Substitutions in a nanobody against a Bacillales UPF0102 protein

A helix-borne glutamine, modelled in hydrogen bonds with the nanobody's backbone, was the most distinctive residue of the site on the target, the UPF0102 protein SAMN02799630_01526 from Bacillales. The site extended from that helix to a strand and nearby loops.

Target sequence: MNGRLAGRKQRGALGEAEAADYLRRQGLSIVHRNWRCRTGEIDLVAEEGGVLVFVEVRTRNLNEAFGTPQESVHARKQRKILETAQVYIHMNGRHASQIRFDVISIRIAPDGKLAQLDHIRNALG

Starting nanobody: QLQLVESGGGLVQAGGSMRLSCAASRNSGIASIGWHRQAPGKQRELVAKIFVKLIFYADSVKGRFTISRDNTKNTVYLQMNSLKVEDTAVYYCAAQLLSFPDQYWGQGTQVTVSS

Here is the predicted structure of the unmutated complex.
Amino acid sequence: MNGRLAGRKQRGALGEAEAADYLRRQGLSIVHRNWRCRTGEIDLVAEEGGVLVFVEVRTRNLNEAFGTPQESVHARKQRKILETAQVYIHMNGRHASQIRFDVISIRIAPDGKLAQLDHIRNALG
Amino acid sequence: QLQLVESGGGLVQAGGSMRLSCAASRNSGIASIGWHRQAPGKQRELVAKIFVKLIFYADSVKGRFTISRDNTKNTVYLQMNSLKVEDTAVYYCAAQLLSFPDQYWGQGTQVTVSS
């Protein structure tokens, strides 16, 4: 299940791997991937200069739209992200850290190659 | 921009109580807000913090200090009971916006606990 025929789950996994590689090239360290609790999940948790960065990864085919044009996170999704982040912070003892929420949008070409990557820093708010 | 103004500090005897206030210029969009302190010659340390619904206290103040928030007044309080000389420090209000990762800091208010 590679390349052009990858399903949604495979494409999401490829997108997350590409996002992680991108973040490392930008100087961030990856702390957790696909972190889950009963309130939700966090695609990537990274660290940049002592700042704890919660990353949502959106993966689409090259010809798909990302829904709203500028990336705003839906209000219910915002609340869920915040609730899940506070669980992460509590369980991992990260109460003293500054935090940030980012979105990485990835478009995959039909051949499975990365076509575009957009990193939206401070995407909540 | 977010502006934070602390008040309520001063001199207090050990065993006494004091309440600090932090007035914020806005209430919306704040991811976290809380108190740090810096004693002479020491690093600034987190004392208490509210992140969404999560409240955190440093071990050194747990059970003695209480953080609370009044959203109608855009104000966060630190009630400090059973004060000790080692609580002497400049206390800073700090907050972080959802839309901006840097911390915003108040000017600080001195708390001096005398034996």

Nothing was measured in the laboratory; all structures and effects on binding were computed predictions. Residues were numbered sequentially along each chain, without an antibody numbering scheme. Each variant was made from the baseline, the best design up to that point, and its changes were kept only where stated.

1. L98F replaced a CDR3 leucine that lay against target L124. In the modelled complex, the variant bound less favorably than the baseline. It could not be placed reliably, so poor accommodation of the larger, rigid ring was only a possible explanation.

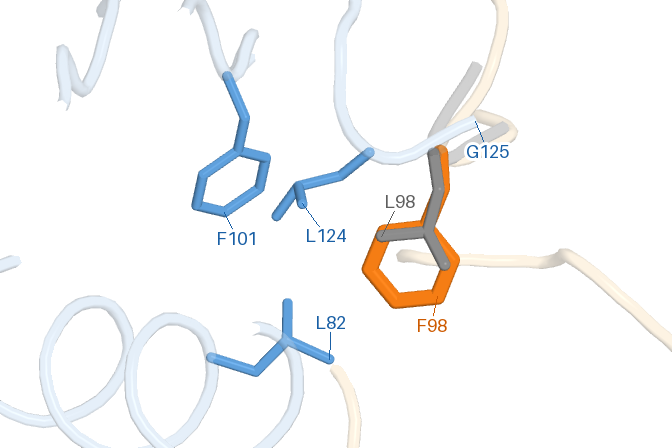
L98F, with the old side chain gray, the new one orange and target L82, F101, L124 and G125 blue. These views use one predicted model apiece and draw its polar contacts as dashes; a bond that most other predictions lack is treated as absent in the text.

2. F100G removed a CDR3 ring that only grazed target N122. The predicted effect on binding was strongly favorable, and the variant became the baseline. Glycine made marginal contact with target I99 and N122, while binder P101 exchanged its contact with target N122 for one with target V51. Losing a bulky, little-used side chain may have let the loop settle better.

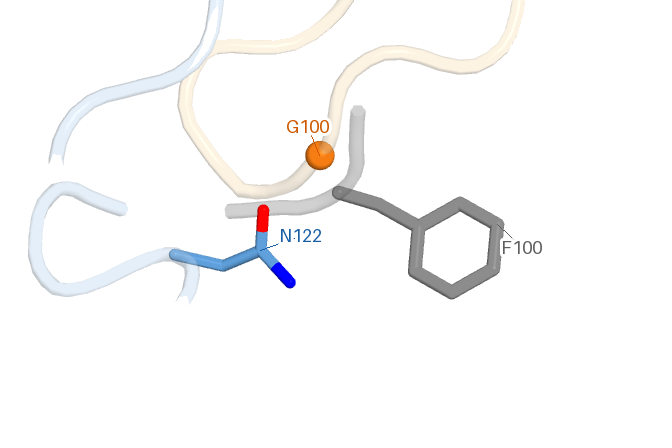
F100G beside target N122.

3. V52G removed a CDR2 side chain resting on L82 and Q86 of the target helix. The variant was a far weaker predicted binder than the baseline. Glycine merely brushed target Q86, binder F51 lost target A85, and binder K53 and L54 lost their backbone hydrogen bonds to Q86. The valine probably helped seat the whole loop.

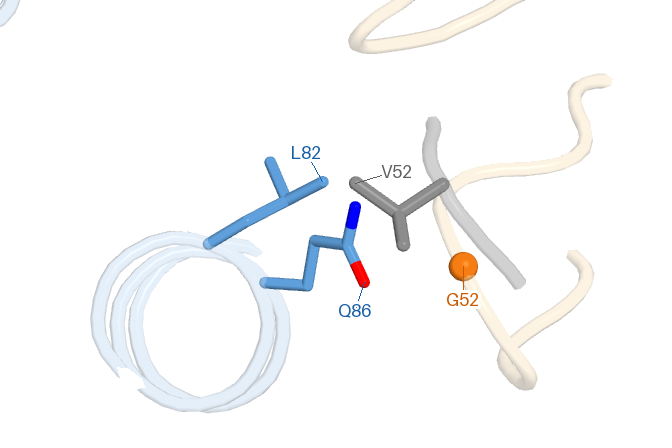
V52G with target L82 and Q86.

4. L98V shortened the CDR3 leucine, which in this baseline touched target L82. The change made predicted binding essentially no different. Valine contacted target L82 and L124, while binder L54 stopped packing against target Q86. The position appeared to accept either aliphatic side chain.

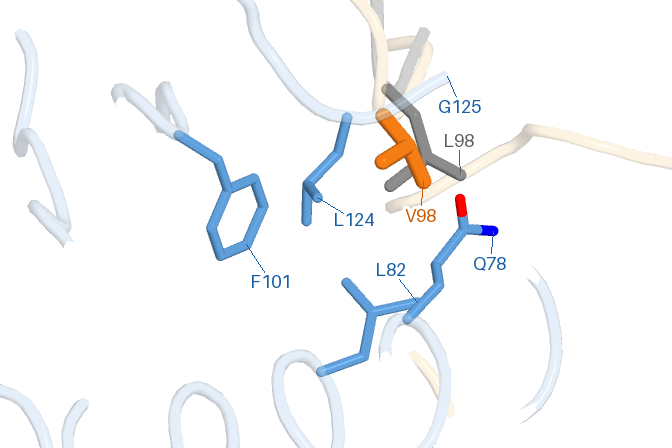
L98V among target Q78, L82, F101, L124 and G125.

5. V52G was combined with F56Y in CDR2, where the valine had contacted target L82 and Q86 and the phenylalanine target H95. In the model, the pair seemed unfavorable to binding. Tyrosine kept the H95 contact, but the helix contacts lost with V52G alone were lost again, suggesting that glycine was responsible. The contacts did not explain why the penalty was milder here.

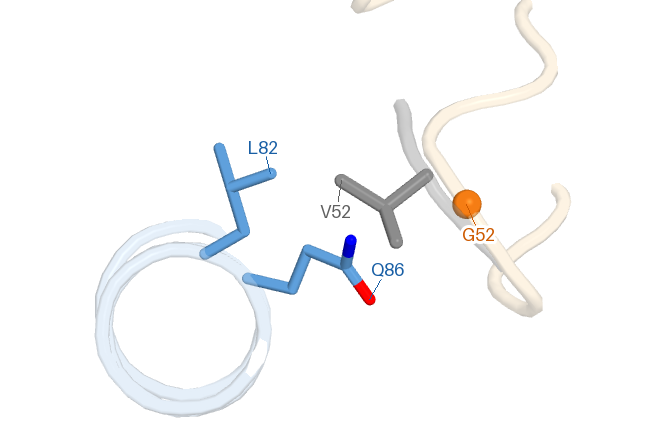
The V52G change of the pair, with target L82 and Q86.

6. S99M lengthened a CDR3 serine that sat against G125, the target's last residue. The prediction indicated that binding would be severely compromised. No dependable arrangement of the complex emerged. A long, nonpolar side chain may have been ill suited to a place held by a small, polar one.

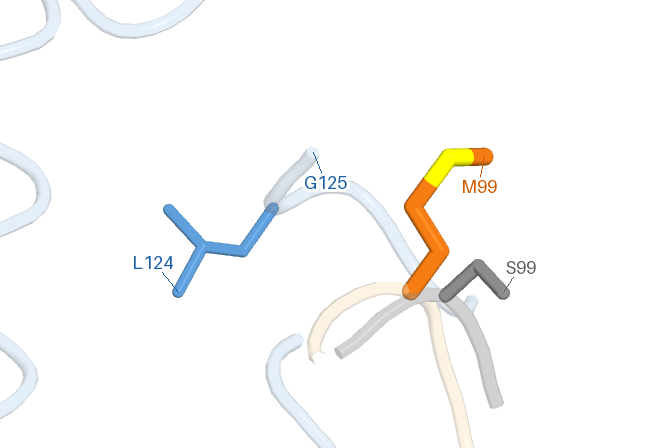
S99M near target L124 and G125.

7. Q96D altered a CDR3 glutamine that lay along target Q98 and I99 and hydrogen-bonded to the I99 backbone. In the computed complex, the variant bound far less favorably than the baseline. Its contacts were uncertain, but aspartate is shorter and lacks the amide's hydrogen-bond donor, so it probably could not sustain that bond.

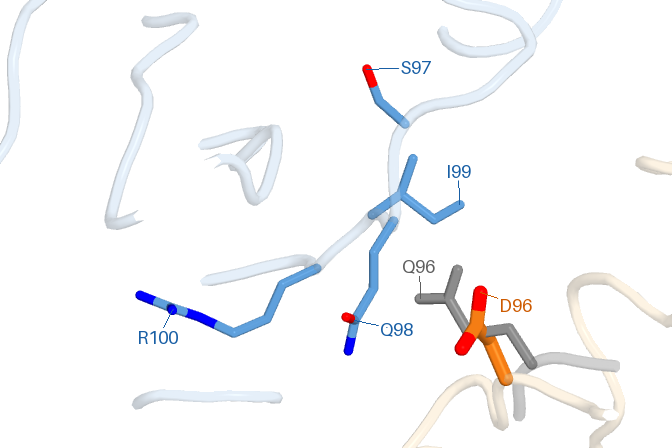
Q96D with target S97, Q98, I99 and R100.

8. F56Q and S99L replaced the ring on target H95 and the serine on target G125. Their joint predicted effect was strongly unfavorable. The model gave no trustworthy binding geometry. Leucine may have posed the same problem as methionine at binder position 99, although its effect could not be separated from loss of the ring.

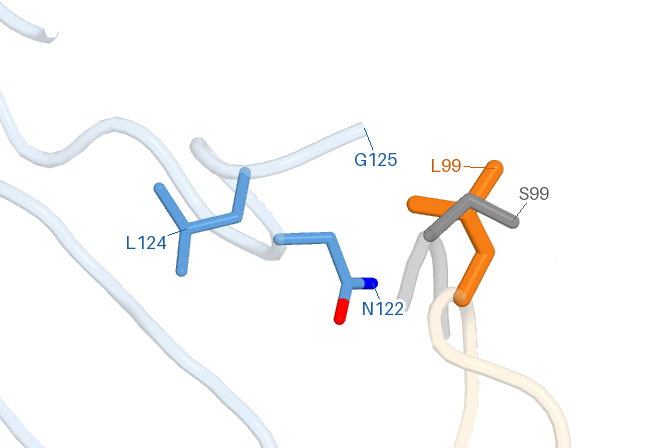
S99L near target N122, L124 and G125.

9. Q96M exchanged the glutamine bonded to the backbone of target I99 for a nonpolar residue of similar length. The resulting binder was predicted to be far weaker than the baseline. Its position on the target was unresolved. Taken with Q96D, this suggested a need for both the reach and the hydrogen bonding of glutamine.

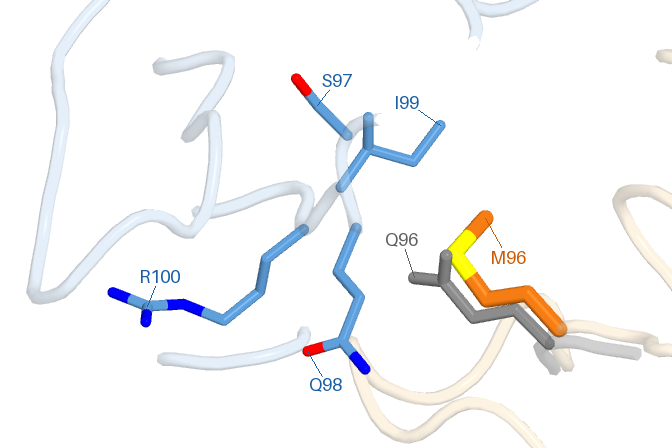
Q96M with target S97, Q98, I99 and R100.

10. P101N replaced a CDR3 proline that contacted target V51 and R100 and whose backbone hydrogen-bonded to target Q98. The change made computed binding much weaker. New contacts could not be assigned with confidence. The proline ring probably supplied both nonpolar packing and a backbone constraint that asparagine lacked.

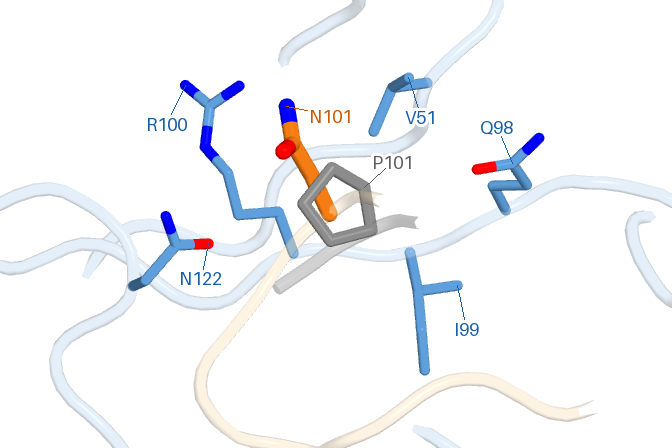
P101N among target V51, Q98, I99, R100 and N122.

11. F51I and S99R changed a CDR2 ring nestled among target A85, Q86, I89 and I99, and the serine on target G125. Together they appeared highly unfavorable to modelled binding. Isoleucine reached only target I89 and H95, and arginine skimmed target N122 and L124. New contacts of binder A31 with target I99, and of binder L98 with target F101 and G125, evidently did not compensate. Either change could have caused the decline.

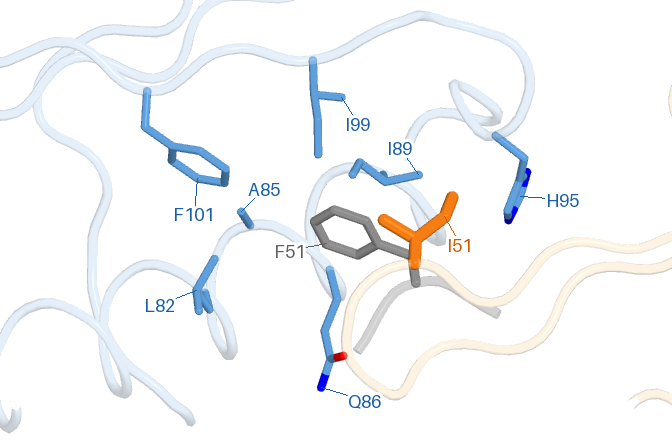
F51I among target L82, A85, Q86, I89, H95, I99 and F101.

12. S99A removed the hydroxyl from the serine against target G125. Binding would probably be compromised, according to the prediction. Alanine retained that contact, so the contacts offered no explanation. The loss was smaller than with methionine, hinting that both small size and polarity mattered.

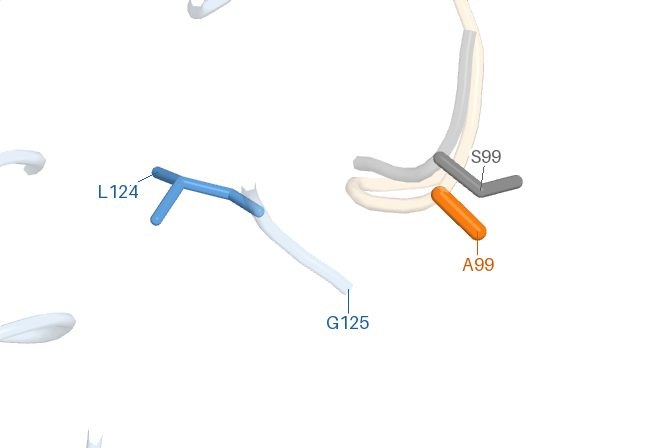
S99A near target L124 and G125.

13. K53T and Q103L altered a CDR2 lysine, whose backbone hydrogen-bonded to target Q86, and a CDR3 glutamine lying on target Q98. In the modelled complex, the variant bound more favorably, and it became the baseline. Threonine kept the backbone bond and added a side-chain hydrogen bond to Q86, while leucine maintained the packing on Q98. The added bond was a plausible cause, but neither change was tested alone.

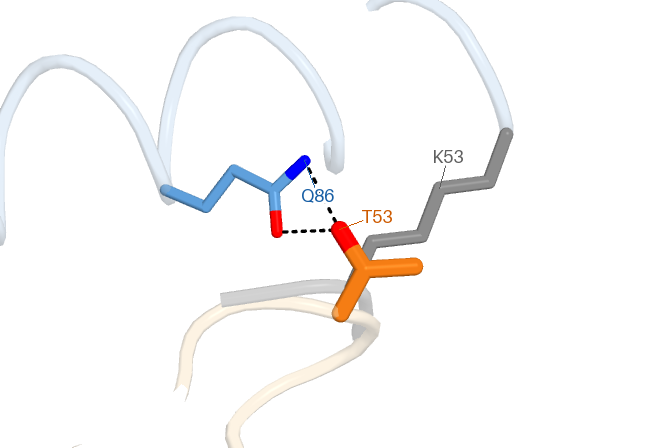
K53T beside target Q86.

14. F56Y, this time alone, added a hydroxyl to the ring on target H95. Its predicted effect on binding was essentially null. Tyrosine met H95 as phenylalanine had, suggesting that the ring supplied the contact and the hydroxyl added little.

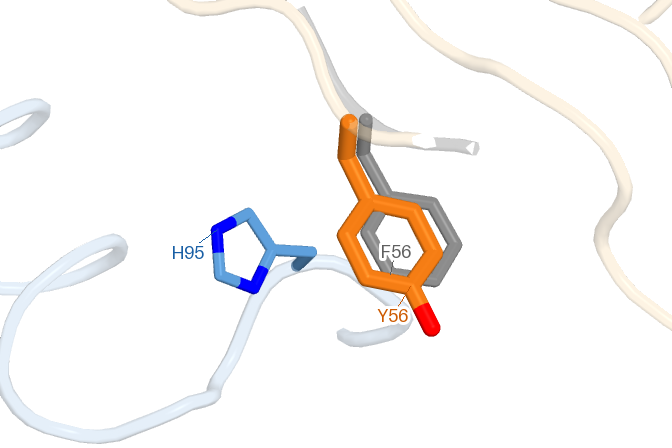
F56Y beside target H95.

15. G100V placed a branched side chain at the CDR3 glycine, which scarcely reached target I99 and N122. The variant was a weaker predicted binder than the baseline. Valine only grazed N122, and probably restricted the loop without providing useful packing.

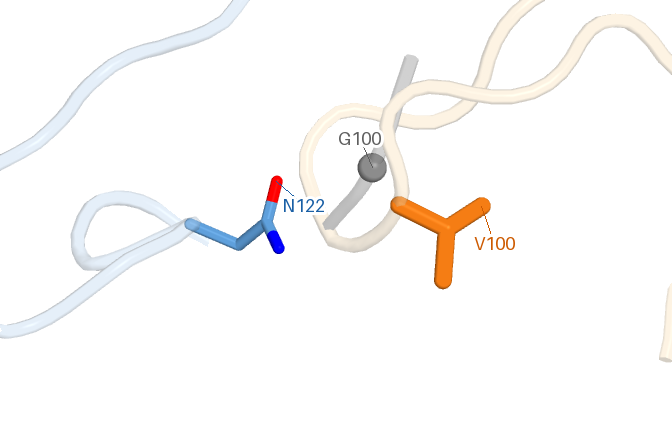
G100V beside target N122.

16. D102Q and L103D moved a negative charge one position along CDR3, where the aspartate had brushed target Q98 and the leucine had rested on it. The pair made predicted binding much weaker. Binder Q102 remained peripheral, while binder D103 contacted target Q98 and even gained a hydrogen bond to it. The cost of stripping water from a carboxylate may have outweighed that bond, although the changes were not separated.

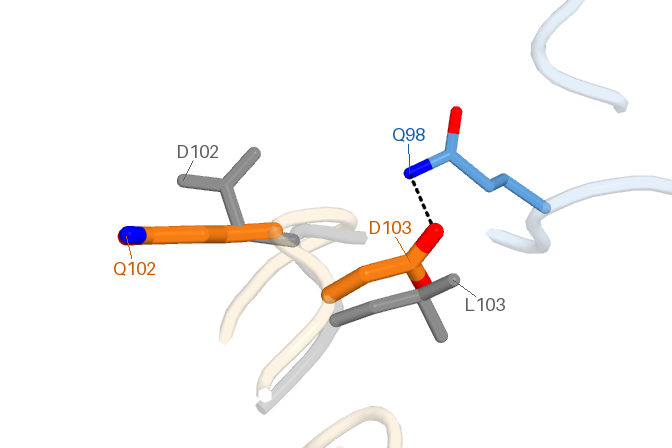
L103D and D102Q with target Q98.

17. V52R and F56Y changed the valine on target L82 and Q86 and the ring on target H95. The pair seemed inconsequential for computed binding. Tyrosine stayed on H95, and arginine kept the valine's contacts, reached target E83 and hydrogen-bonded to Q86. Binder L54, however, lost its backbone bond to Q86. Since F56Y alone was neutral, the arginine's gains and losses probably balanced.

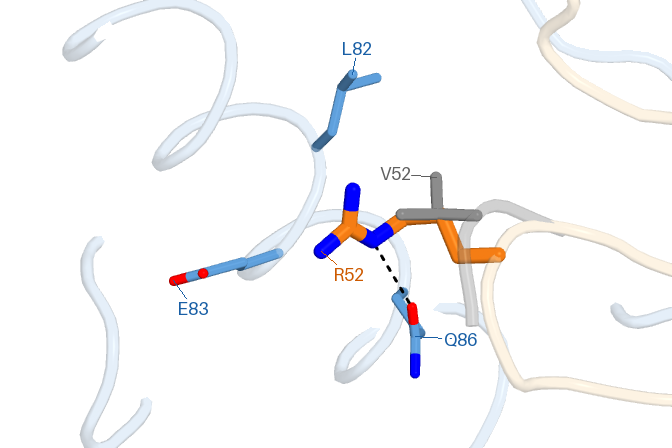
V52R with target L82, E83 and Q86.

18. A31L enlarged a CDR1 alanine that hardly touched target I99. The model indicated that binding would be improved, and the variant became the baseline. Leucine packed against target I99 and F101, probably covering hydrophobic strand surface beyond the reach of alanine. Binder S99 also regained contact with target G125, while binder L98 lost target L82.

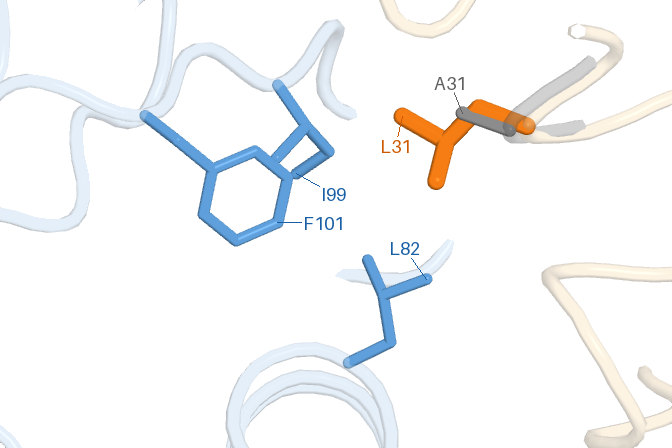
A31L with target L82, I99 and F101.

19. G100L replaced the CDR3 glycine, then in marginal contact with target N122. In the computed complex, the variant bound less favorably than the baseline. Leucine likewise only skimmed N122, and binder P101 lost target V51. Phenylalanine, valine and leucine had thus all ranked below glycine, possibly because their bulk hindered the loop's preferred shape.

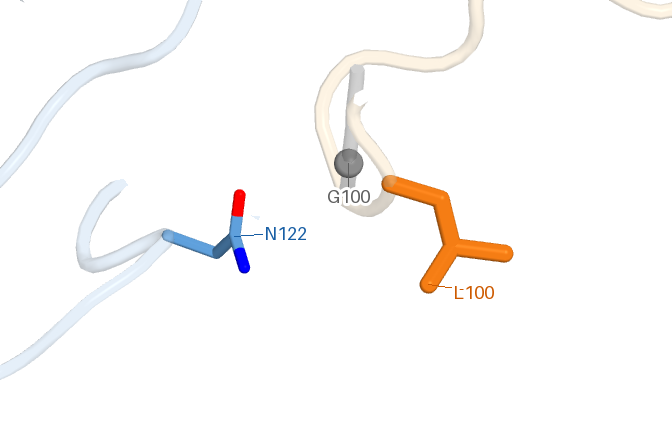
G100L beside target N122.

The best design was variant 18, which carried A31L, K53T, F100G and Q103L. Its predicted binding was far better than that of the starting nanobody, and its interface was modelled with confidence.

Final nanobody: QLQLVESGGGLVQAGGSMRLSCAASRNSGILSIGWHRQAPGKQRELVAKIFVTLIFYADSVKGRFTISRDNTKNTVYLQMNSLKVEDTAVYYCAAQLLSGPDLYWGQGTQVTVSS

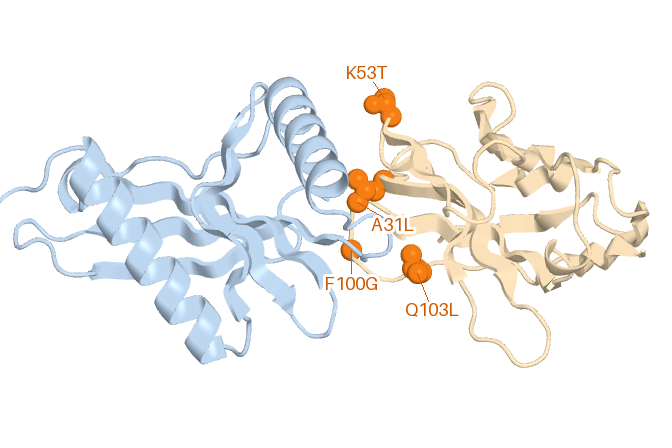
The final complex, with the target pale blue, the binder pale orange and side chains that differ from the start shown as orange spheres.

On the target helix, the predictions favored a CDR2 that combined hydrophobic packing with hydrogen bonds to target Q86. Binder F51 and L54 covered the surface around target I89, and the backbones of binder residues 53 and 54 bonded to Q86, as did the T53 side chain. Binder position 52 needed a side chain reaching target L82, with valine or arginine serving and glycine disfavored. Phenylalanine or tyrosine at binder position 56 suited target H95.

Along the target strand, the predictions favored binder L31 against target I99 and F101, binder Q96 bonded to the I99 backbone, and binder P101 against target V51 and R100. The rest of CDR3 did best with leucine or valine at 98, serine at 99, glycine at 100 and, on evidence from paired changes only, an uncharged residue at 103. The predictions argued against added bulk at binder positions 98 to 100, replacement of binder Q96 or P101, and moving the binder's negative charge onto the contact with target Q98.